The target was a PepSY domain-containing protein from Phyllobacterium, possibly a single domain of it.

Target sequence: MTRNTMQTAPADLQLACSSAAATKFGGDHASALPVSSAAVDGGKYQIILEAKGQRSTCLIDQAGTVLSLEKV

Starting antibody Fv, numbered sequentially along each chain: VH: QVQLVQSGAEVKKPGASVKVSCKASGYTFDDYVISWVRQAPGQGIEWMGWIITVHGIANYAQKVQGRVTMTTDRSTSTAYMDLRSLRSDDTAVYYCAREGREDVGNKLTTYSMDVWGQGTTVTVSS VL: DVVMTQSPLSLPVTLGQPASISCRSSQSLSNSNSLSRLNWFQQRPGQSPRRLIYKASIRASGVPDRFSGSGSGTDFTLKISRVEAEDVGFYYCMQILGDQYTFGGGTKVEIK

In silico complex, binder last:
Amino acid sequence: MTRNTMQTAPADLQLACSSAAATKFGGDHASALPVSSAAVDGGKYQIILEAKGQRSTCLIDQAGTVLSLEKV
Amino acid sequence: QVQLVQSGAEVKKPGASVKVSCKASGYTFDDYVISWVRQAPGQGIEWMGWIITVHGIANYAQKVQGRVTMTTDRSTSTAYMDLRSLRSDDTAVYYCAREGREDVGNKLTTYSMDVWGQGTTVTVSS
Amino acid sequence: DVVMTQSPLSLPVTLGQPASISCRSSQSLSNSNSLSRLNWFQQRPGQSPRRLIYKASIRASGVPDRFSGSGSGTDFTLKISRVEAEDVGFYYCMQILGDQYTFGGGTKVEIK
Repeated sequence: MTRNTMQTAPADLQLACSSAAATKFGGDHASALPVSSAAVDGGKYQIILEAKGQRSTCLIDQAGTVLSLEKV
Repeated sequence: QVQLVQSGAEVKKPGASVKVSCKASGYTFDDYVISWVRQAPGQGIEWMGWIITVHGIANYAQKVQGRVTMTTDRSTSTAYMDLRSLRSDDTAVYYCAREGREDVGNKLTTYSMDVWGQGTTVTVSS
Repeated sequence: DVVMTQSPLSLPVTLGQPASISCRSSQSLSNSNSLSRLNWFQQRPGQSPRRLIYKASIRASGVPDRFSGSGSGTDFTLKISRVEAEDVGFYYCMQILGDQYTFGGGTKVEIK
């Protein structure tokens, strides 16, 4: 897996998205792997998570508030 | 008690590699991020990278990209920093630090390095 | 990369008097909620750094209340209301916006 450092969200926000996915979809945060991230408008990040071959999209702000979390 | 204990001092020749360990205790290793920084003699602090321990996902400072690898062993709660192709300007004290974490309500955030290791002196000389 | 500029580089102070350290970033560190991804650290001679302030203004556990942080956007200040002998050392700001953390150059606080 190749990570693009120019698109990487802060580590705490990636971990927050993994934890939110565990809460919403089940499992634990270790199994919800951040596979990409990108900065988006308004100082937010879009983080793509993958668990058991299923992807979800986490939108999170700088404060760590998950604004949306949807399976793709 | 939350604690990070680093491996001992290293003396290396240019071109060699060094691997510094950082053993965590007193908290759940998988829930936190570990950062590595260094401080050359008489100089300020330079960030080298972080690792999301549970996933093994690392992000490196551009200055050391390609020469550094950060890993973890979750079974021993230990983080590692491997710096290759050492040069004399890599002489520094290397620190690991846990990125702090705030559990306030349903919000999980971290914005700082709240616990630091004691430092590992790496000397690179001919 | 976000450049962090500290001033002054050296700050001689009289015991019991206030001290003020400035940190300026090349980009805003604040979001729409005024939250700032900015930390302050103290490094006493011969010691590891320790966290003083996070989120620009929140004092870390165990940090005396004579330390305070303020600022937003690109301008941040660390204040010591009454300097004590134990406050001698280096002070660093650090930004954690995005994927490349950067420290300020440091400010040496010393007793004159």

All structures and binding effects here were computed, not measured, and may be mistaken.

## Candidate 1: light-chain L38F

Light-chain L38, in CDR-L1, had no lasting contact with the target. L38F was predicted to strengthen binding, and this candidate became the template. The phenylalanine made no lasting contact either, and heavy-chain Y111 lost its hydrogen bond to the target A63 backbone. The contacts did not explain the gain, though a larger ring might have steadied the antibody's own loops.

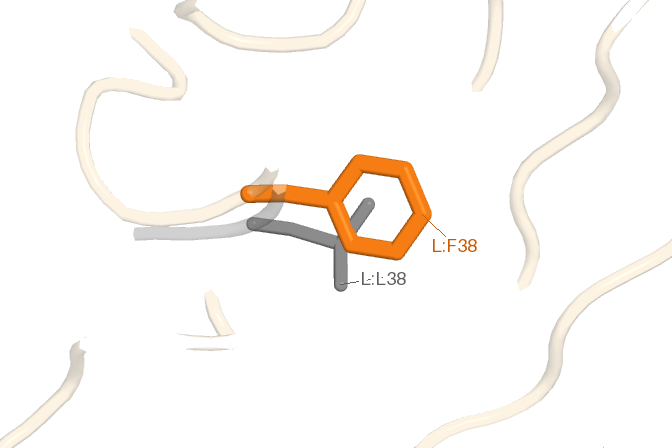
Light-chain L38F, with the old side chain gray and the new one orange; target residues, blue in these close-ups, are too distant to appear. These views use one predicted model apiece and draw its polar contacts as dashes; the text goes by what most predictions agree on, which may be fewer bonds.

## Candidate 2: heavy-chain I57M

In CDR-H2, heavy-chain I57 rested against P34 on a target strand. With I57M, the modelled interaction got much weaker. No reliable binding pose emerged. Methionine is also hydrophobic, but it is longer and more flexible, so isoleucine's compact, branched shape probably mattered.

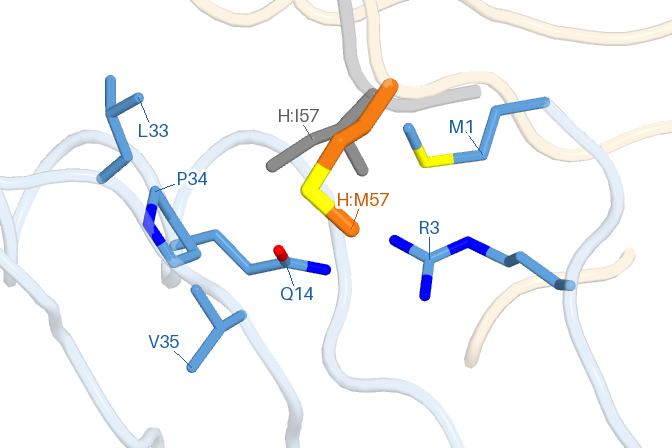
Heavy-chain I57M with target residues including Q14, L33 and P34.

## Candidate 3: heavy-chain W50Y

Heavy-chain W50, also in CDR-H2, covered target P10 and A11. W50Y was expected to hurt binding. Tyrosine kept the A11 contact but lost P10, suggesting that a smaller, more polar ring covered this nonpolar patch less well.

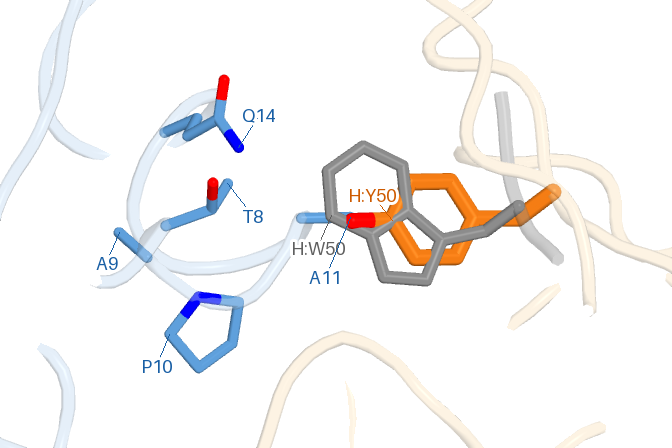
Heavy-chain W50Y beside target T8, A9, P10, A11 and Q14.

## Candidate 4: heavy-chain V54I

The CDR-H2 residue heavy-chain V54 sat against target A30. Adding a carbon through V54I was predicted to weaken binding. Isoleucine touched both A30 and target H29, but heavy-chain D30 and D31 lost their hydrogen bonds to that histidine. The extra bulk probably disturbed a polar arrangement worth more than the added packing.

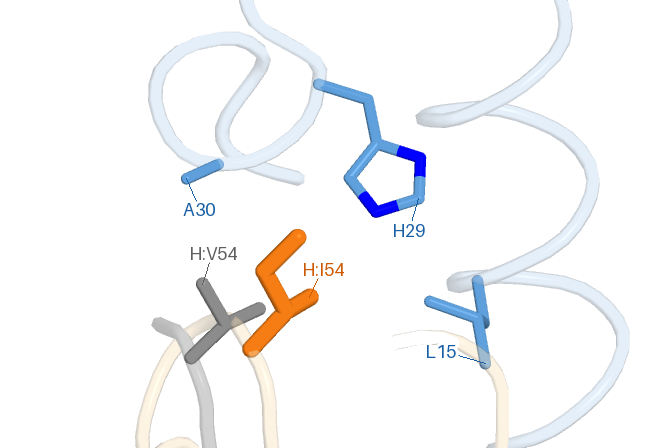
Heavy-chain V54I near target L15, H29 and A30.

## Candidate 5: light-chain R37S

Light-chain R37, in CDR-L1, formed a salt bridge with target D12 and a hydrogen bond to the target Q62 backbone. The modelled interaction got weaker with R37S. Serine made no lasting contact, and heavy-chain K107 lost its hydrogen bond to target T65. A new salt bridge between light-chain D99 and target R3 apparently could not make up for arginine's reach and positive charge.

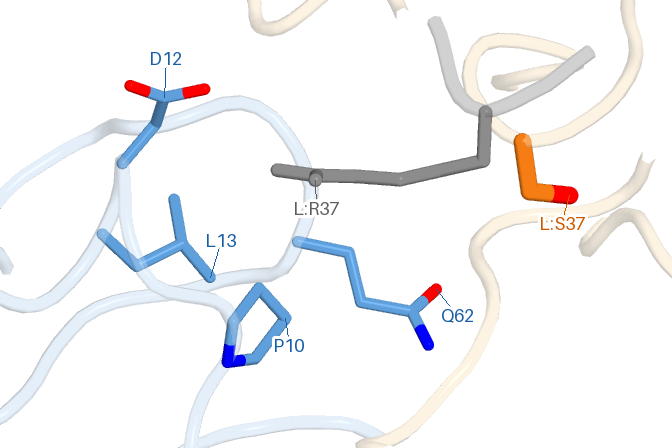
Light-chain R37S with target P10, D12, L13 and Q62.

## Candidate 6: light-chain G98L

In CDR-L3, light-chain G98 only grazed target P10 and Y45. G98L left predicted binding about the same, and the template was kept. Leucine merely brushed target Q7. Heavy-chain L108 gained contact with target A16, while heavy-chain W50 and K107 lost target P10 and G64, respectively. The added bulk seemed to find no pocket to fill.

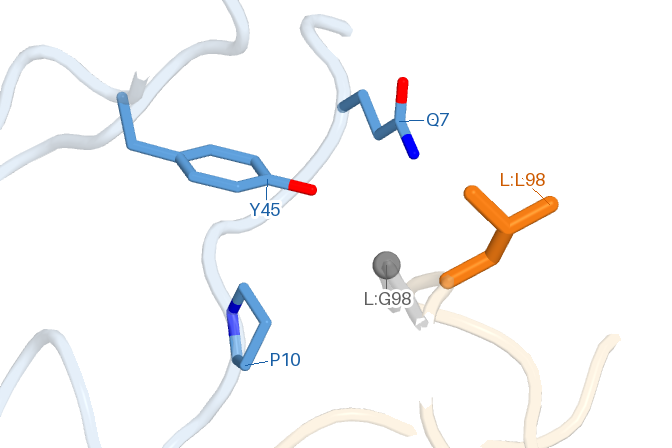
Light-chain G98L near target Q7, P10 and Y45.

## Candidate 7: heavy-chain I52V

Heavy-chain I52, in CDR-H2, lay against A11 and Q14 on a target helix. Shortening it by I52V was expected to hurt binding badly. The complex could not be modelled with confidence. Valine keeps the branching but has one carbon fewer, so isoleucine's full reach was probably needed.

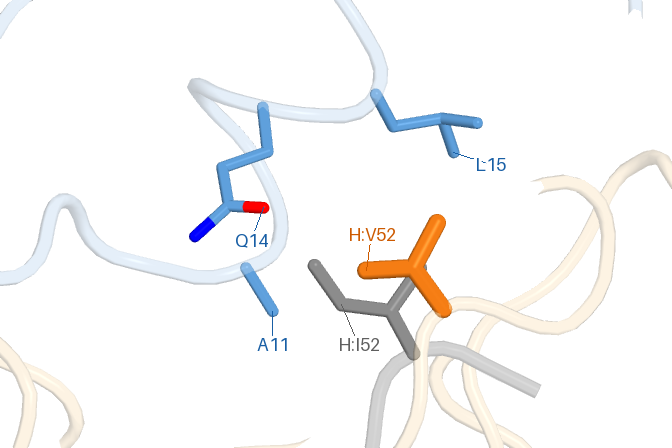
Heavy-chain I52V facing target A11, Q14 and L15.

## Candidate 8: heavy-chain I52E

I52E put a negative charge in place of the same heavy-chain isoleucine, which touched target A11 and Q14. Predicted binding weakened sharply. Again there was no dependable pose. Glutamate has length, but burying its charge is costly, so this site likely needed both reach and hydrophobicity.

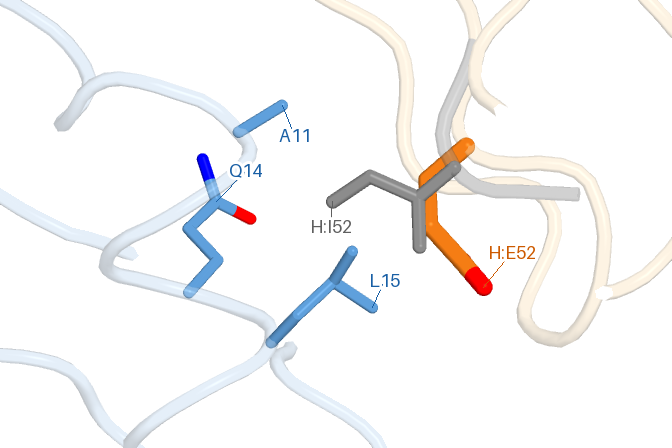
Heavy-chain I52E facing target A11, Q14 and L15.

## Candidate 9: light-chain D99M

Light-chain D99, in CDR-L3, touched target Q7 and T8 and hydrogen-bonded to the T8 backbone. D99M made the modelled interaction far weaker. With no trustworthy pose, the cause was uncertain, but a long nonpolar side chain cannot reproduce aspartate's hydrogen bonding and may have fitted this polar stretch poorly.

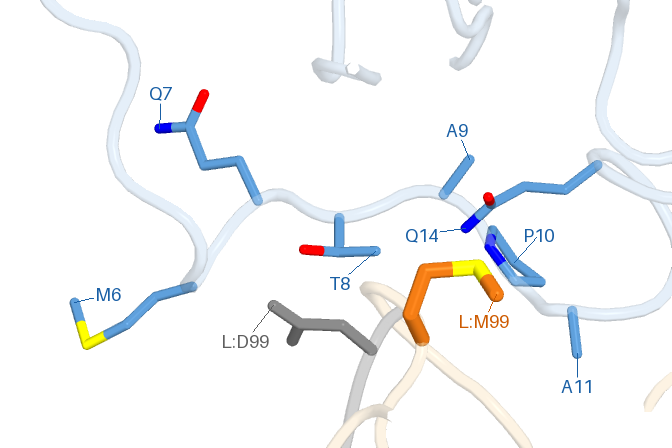
Light-chain D99M laid onto the template's pose, with target residues including Q7, T8 and A9.

## Candidate 10: heavy-chain N106D

In CDR-H3, heavy-chain N106 had no persistent target contact. N106D was expected neither to help nor to hurt appreciably, and it was not carried forward. Aspartate also stayed clear of the target. Heavy-chain L108 gained target A16 and light-chain R37 gained target P10, while heavy-chain W50 lost P10 and heavy-chain K107 lost target G64 and T65. These exchanges may have been minor or may have cancelled out.

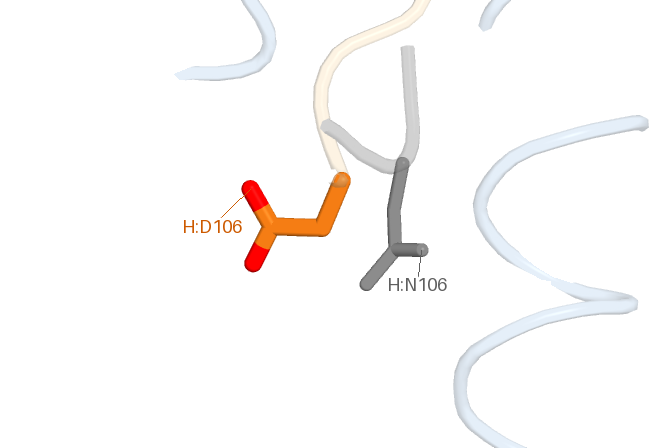
Heavy-chain N106D, with the template laid onto the new pose and no target residue close enough to draw.

## Candidate 11: heavy-chain E102G

Heavy-chain E102, another CDR-H3 residue, likewise lacked a lasting target contact. Removing its side chain with E102G was predicted to strengthen binding. This candidate, which retained light-chain L38F, became the template.

The pose shifted, with glycine just skimming target A16 and S19. Heavy-chain L108 settled against A16, and light-chain D99 gained a backbone-to-backbone hydrogen bond with target T8. Heavy-chain W50 lost target P10, and heavy-chain K107 lost target G64 and T65. Most of these changes had also accompanied the neutral N106D edit, so they could not explain the gain alone. Shedding bulk and charge may have let the loop sit more comfortably beside the target helix.

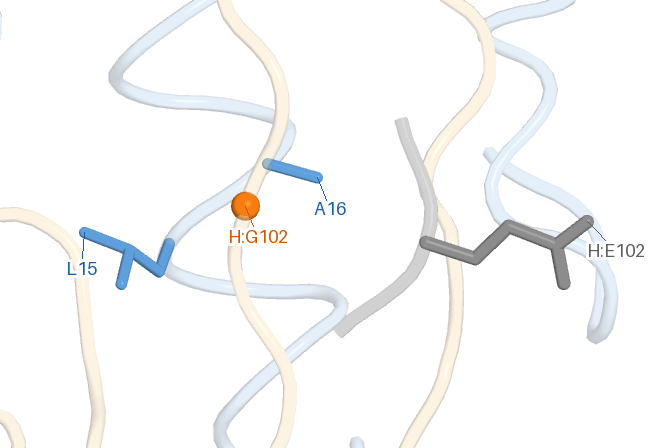
Heavy-chain E102G near target L15 and A16, with the earlier binder laid onto the new pose.

## Candidate 12: heavy-chain H55M

Heavy-chain H55, in CDR-H2, hydrogen-bonded to the backbone of target H29 and A32 and nestled against target A30, L33 and P34. H55M was predicted to weaken binding greatly. Methionine touched target L15, S18, L33 and P34 but lost the hydrogen bonds. Heavy-chain D30 and D31 also let go of H29, and heavy-chain I57 of L33. Histidine's polar ring probably anchored this whole region in a way that hydrophobic contact could not.

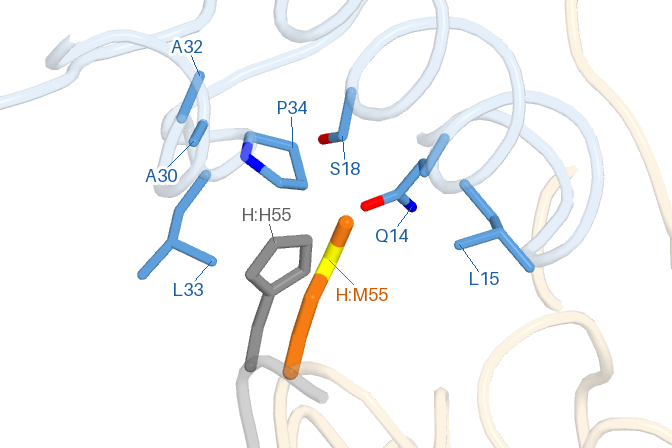
Heavy-chain H55M among target residues including L15, S18, A32, L33 and P34.

## Candidate 13: light-chain L97R

In CDR-L3, light-chain L97 leaned on target M6. The modelled interaction was essentially unchanged by L97R, so the template stayed. Arginine only brushed target Q7, and heavy-chain L108 lost target A16. Neither the M6 contact nor the A16 contact therefore seemed essential.

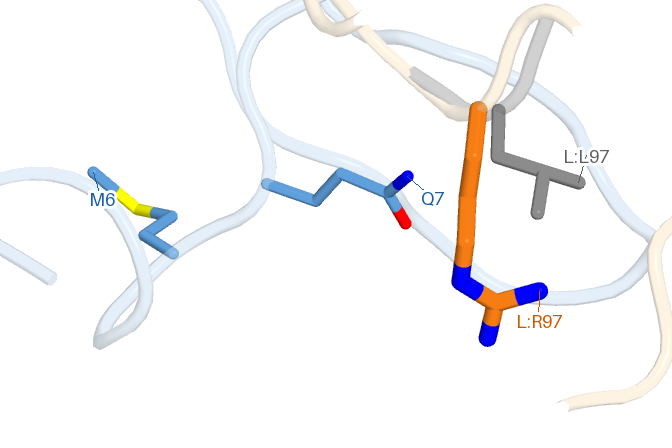
Light-chain L97R beside target M6 and Q7.

## Candidate 14: heavy-chain V33K

Heavy-chain V33, in CDR-H1, pressed against target A11. V33K was expected to do severe harm to binding. No convincing pose was found. Although the acidic target D12 lay nearby, a long, charged lysine probably could not fit the snug nonpolar space around A11.

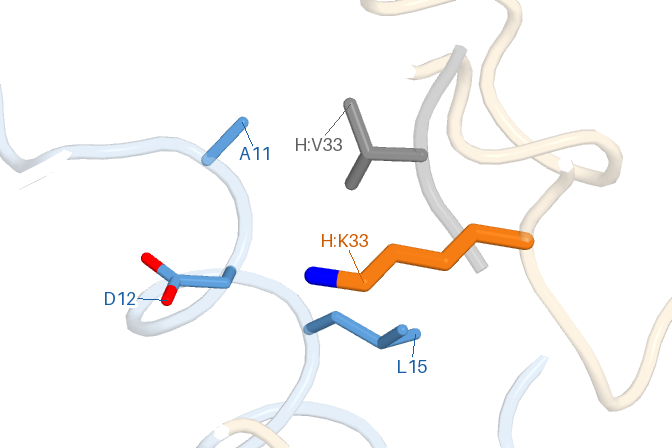
Heavy-chain V33K near target A11, D12 and L15.

## Candidate 15: heavy-chain I52V

I52V was tried again on the newer template, where heavy-chain I52 touched target A11, Q14 and L15. The modelled interaction got much weaker, as before. This time there was a pose to inspect, and valine reached only A11. Losing Q14 and L15 supported the idea that isoleucine's extra carbon was needed to span the helix face.

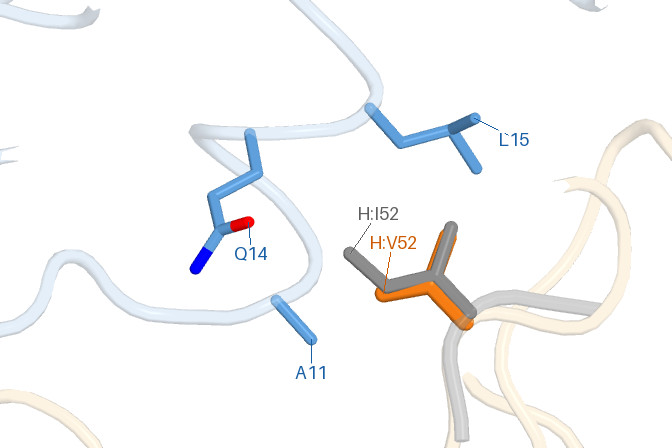
Heavy-chain I52V on the newer template, with target A11, Q14 and L15.

## The resulting design

Candidate 11, carrying light-chain L38F and heavy-chain E102G, was the best overall. Its predicted binding was far stronger than that of the starting antibody, and its interface was modelled with moderate confidence.

Final sequence: VH: QVQLVQSGAEVKKPGASVKVSCKASGYTFDDYVISWVRQAPGQGIEWMGWIITVHGIANYAQKVQGRVTMTTDRSTSTAYMDLRSLRSDDTAVYYCAREGRGDVGNKLTTYSMDVWGQGTTVTVSS VL: DVVMTQSPLSLPVTLGQPASISCRSSQSLSNSNSLSRFNWFQQRPGQSPRRLIYKASIRASGVPDRFSGSGSGTDFTLKISRVEAEDVGFYYCMQILGDQYTFGGGTKVEIK

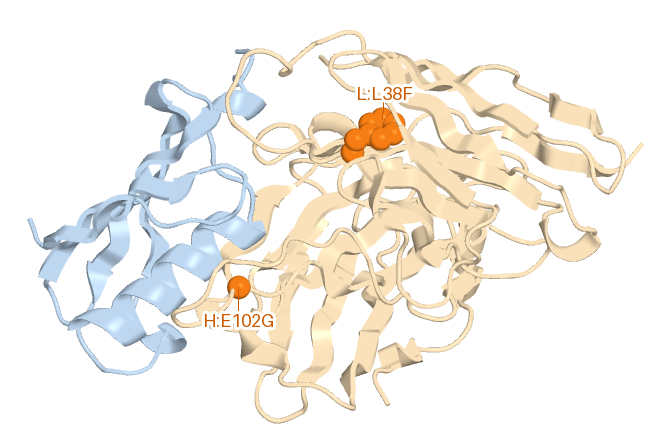
The whole final complex, with the target pale blue, the binder pale orange and side chains that differ from the start as orange spheres.

The predictions favored closely fitted nonpolar side chains around target A11, Q14 and L15: valine at heavy-chain 33, tryptophan at heavy-chain 50 and isoleucine at heavy-chain 52. At the neighboring patch, they favored valine at heavy-chain 54 against target A30 and isoleucine at heavy-chain 57 against target L33 and P34.

The favored polar anchors were heavy-chain H55 on the target H29 and A32 backbone, supported by heavy-chain D30 and D31 at H29; light-chain R37 at target D12 and Q62; and light-chain D99 at target T8. Light-chain 97 and 98 and heavy-chain 106 tolerated the edits tried. Gains came from positions with little direct contact, with phenylalanine at light-chain 38 and glycine at heavy-chain 102.

For this target, the predictions argued against putting charge near A11, trading hydrogen bonds for hydrophobic bulk, or reshaping the fitted CDR-H2 side chains by even one carbon.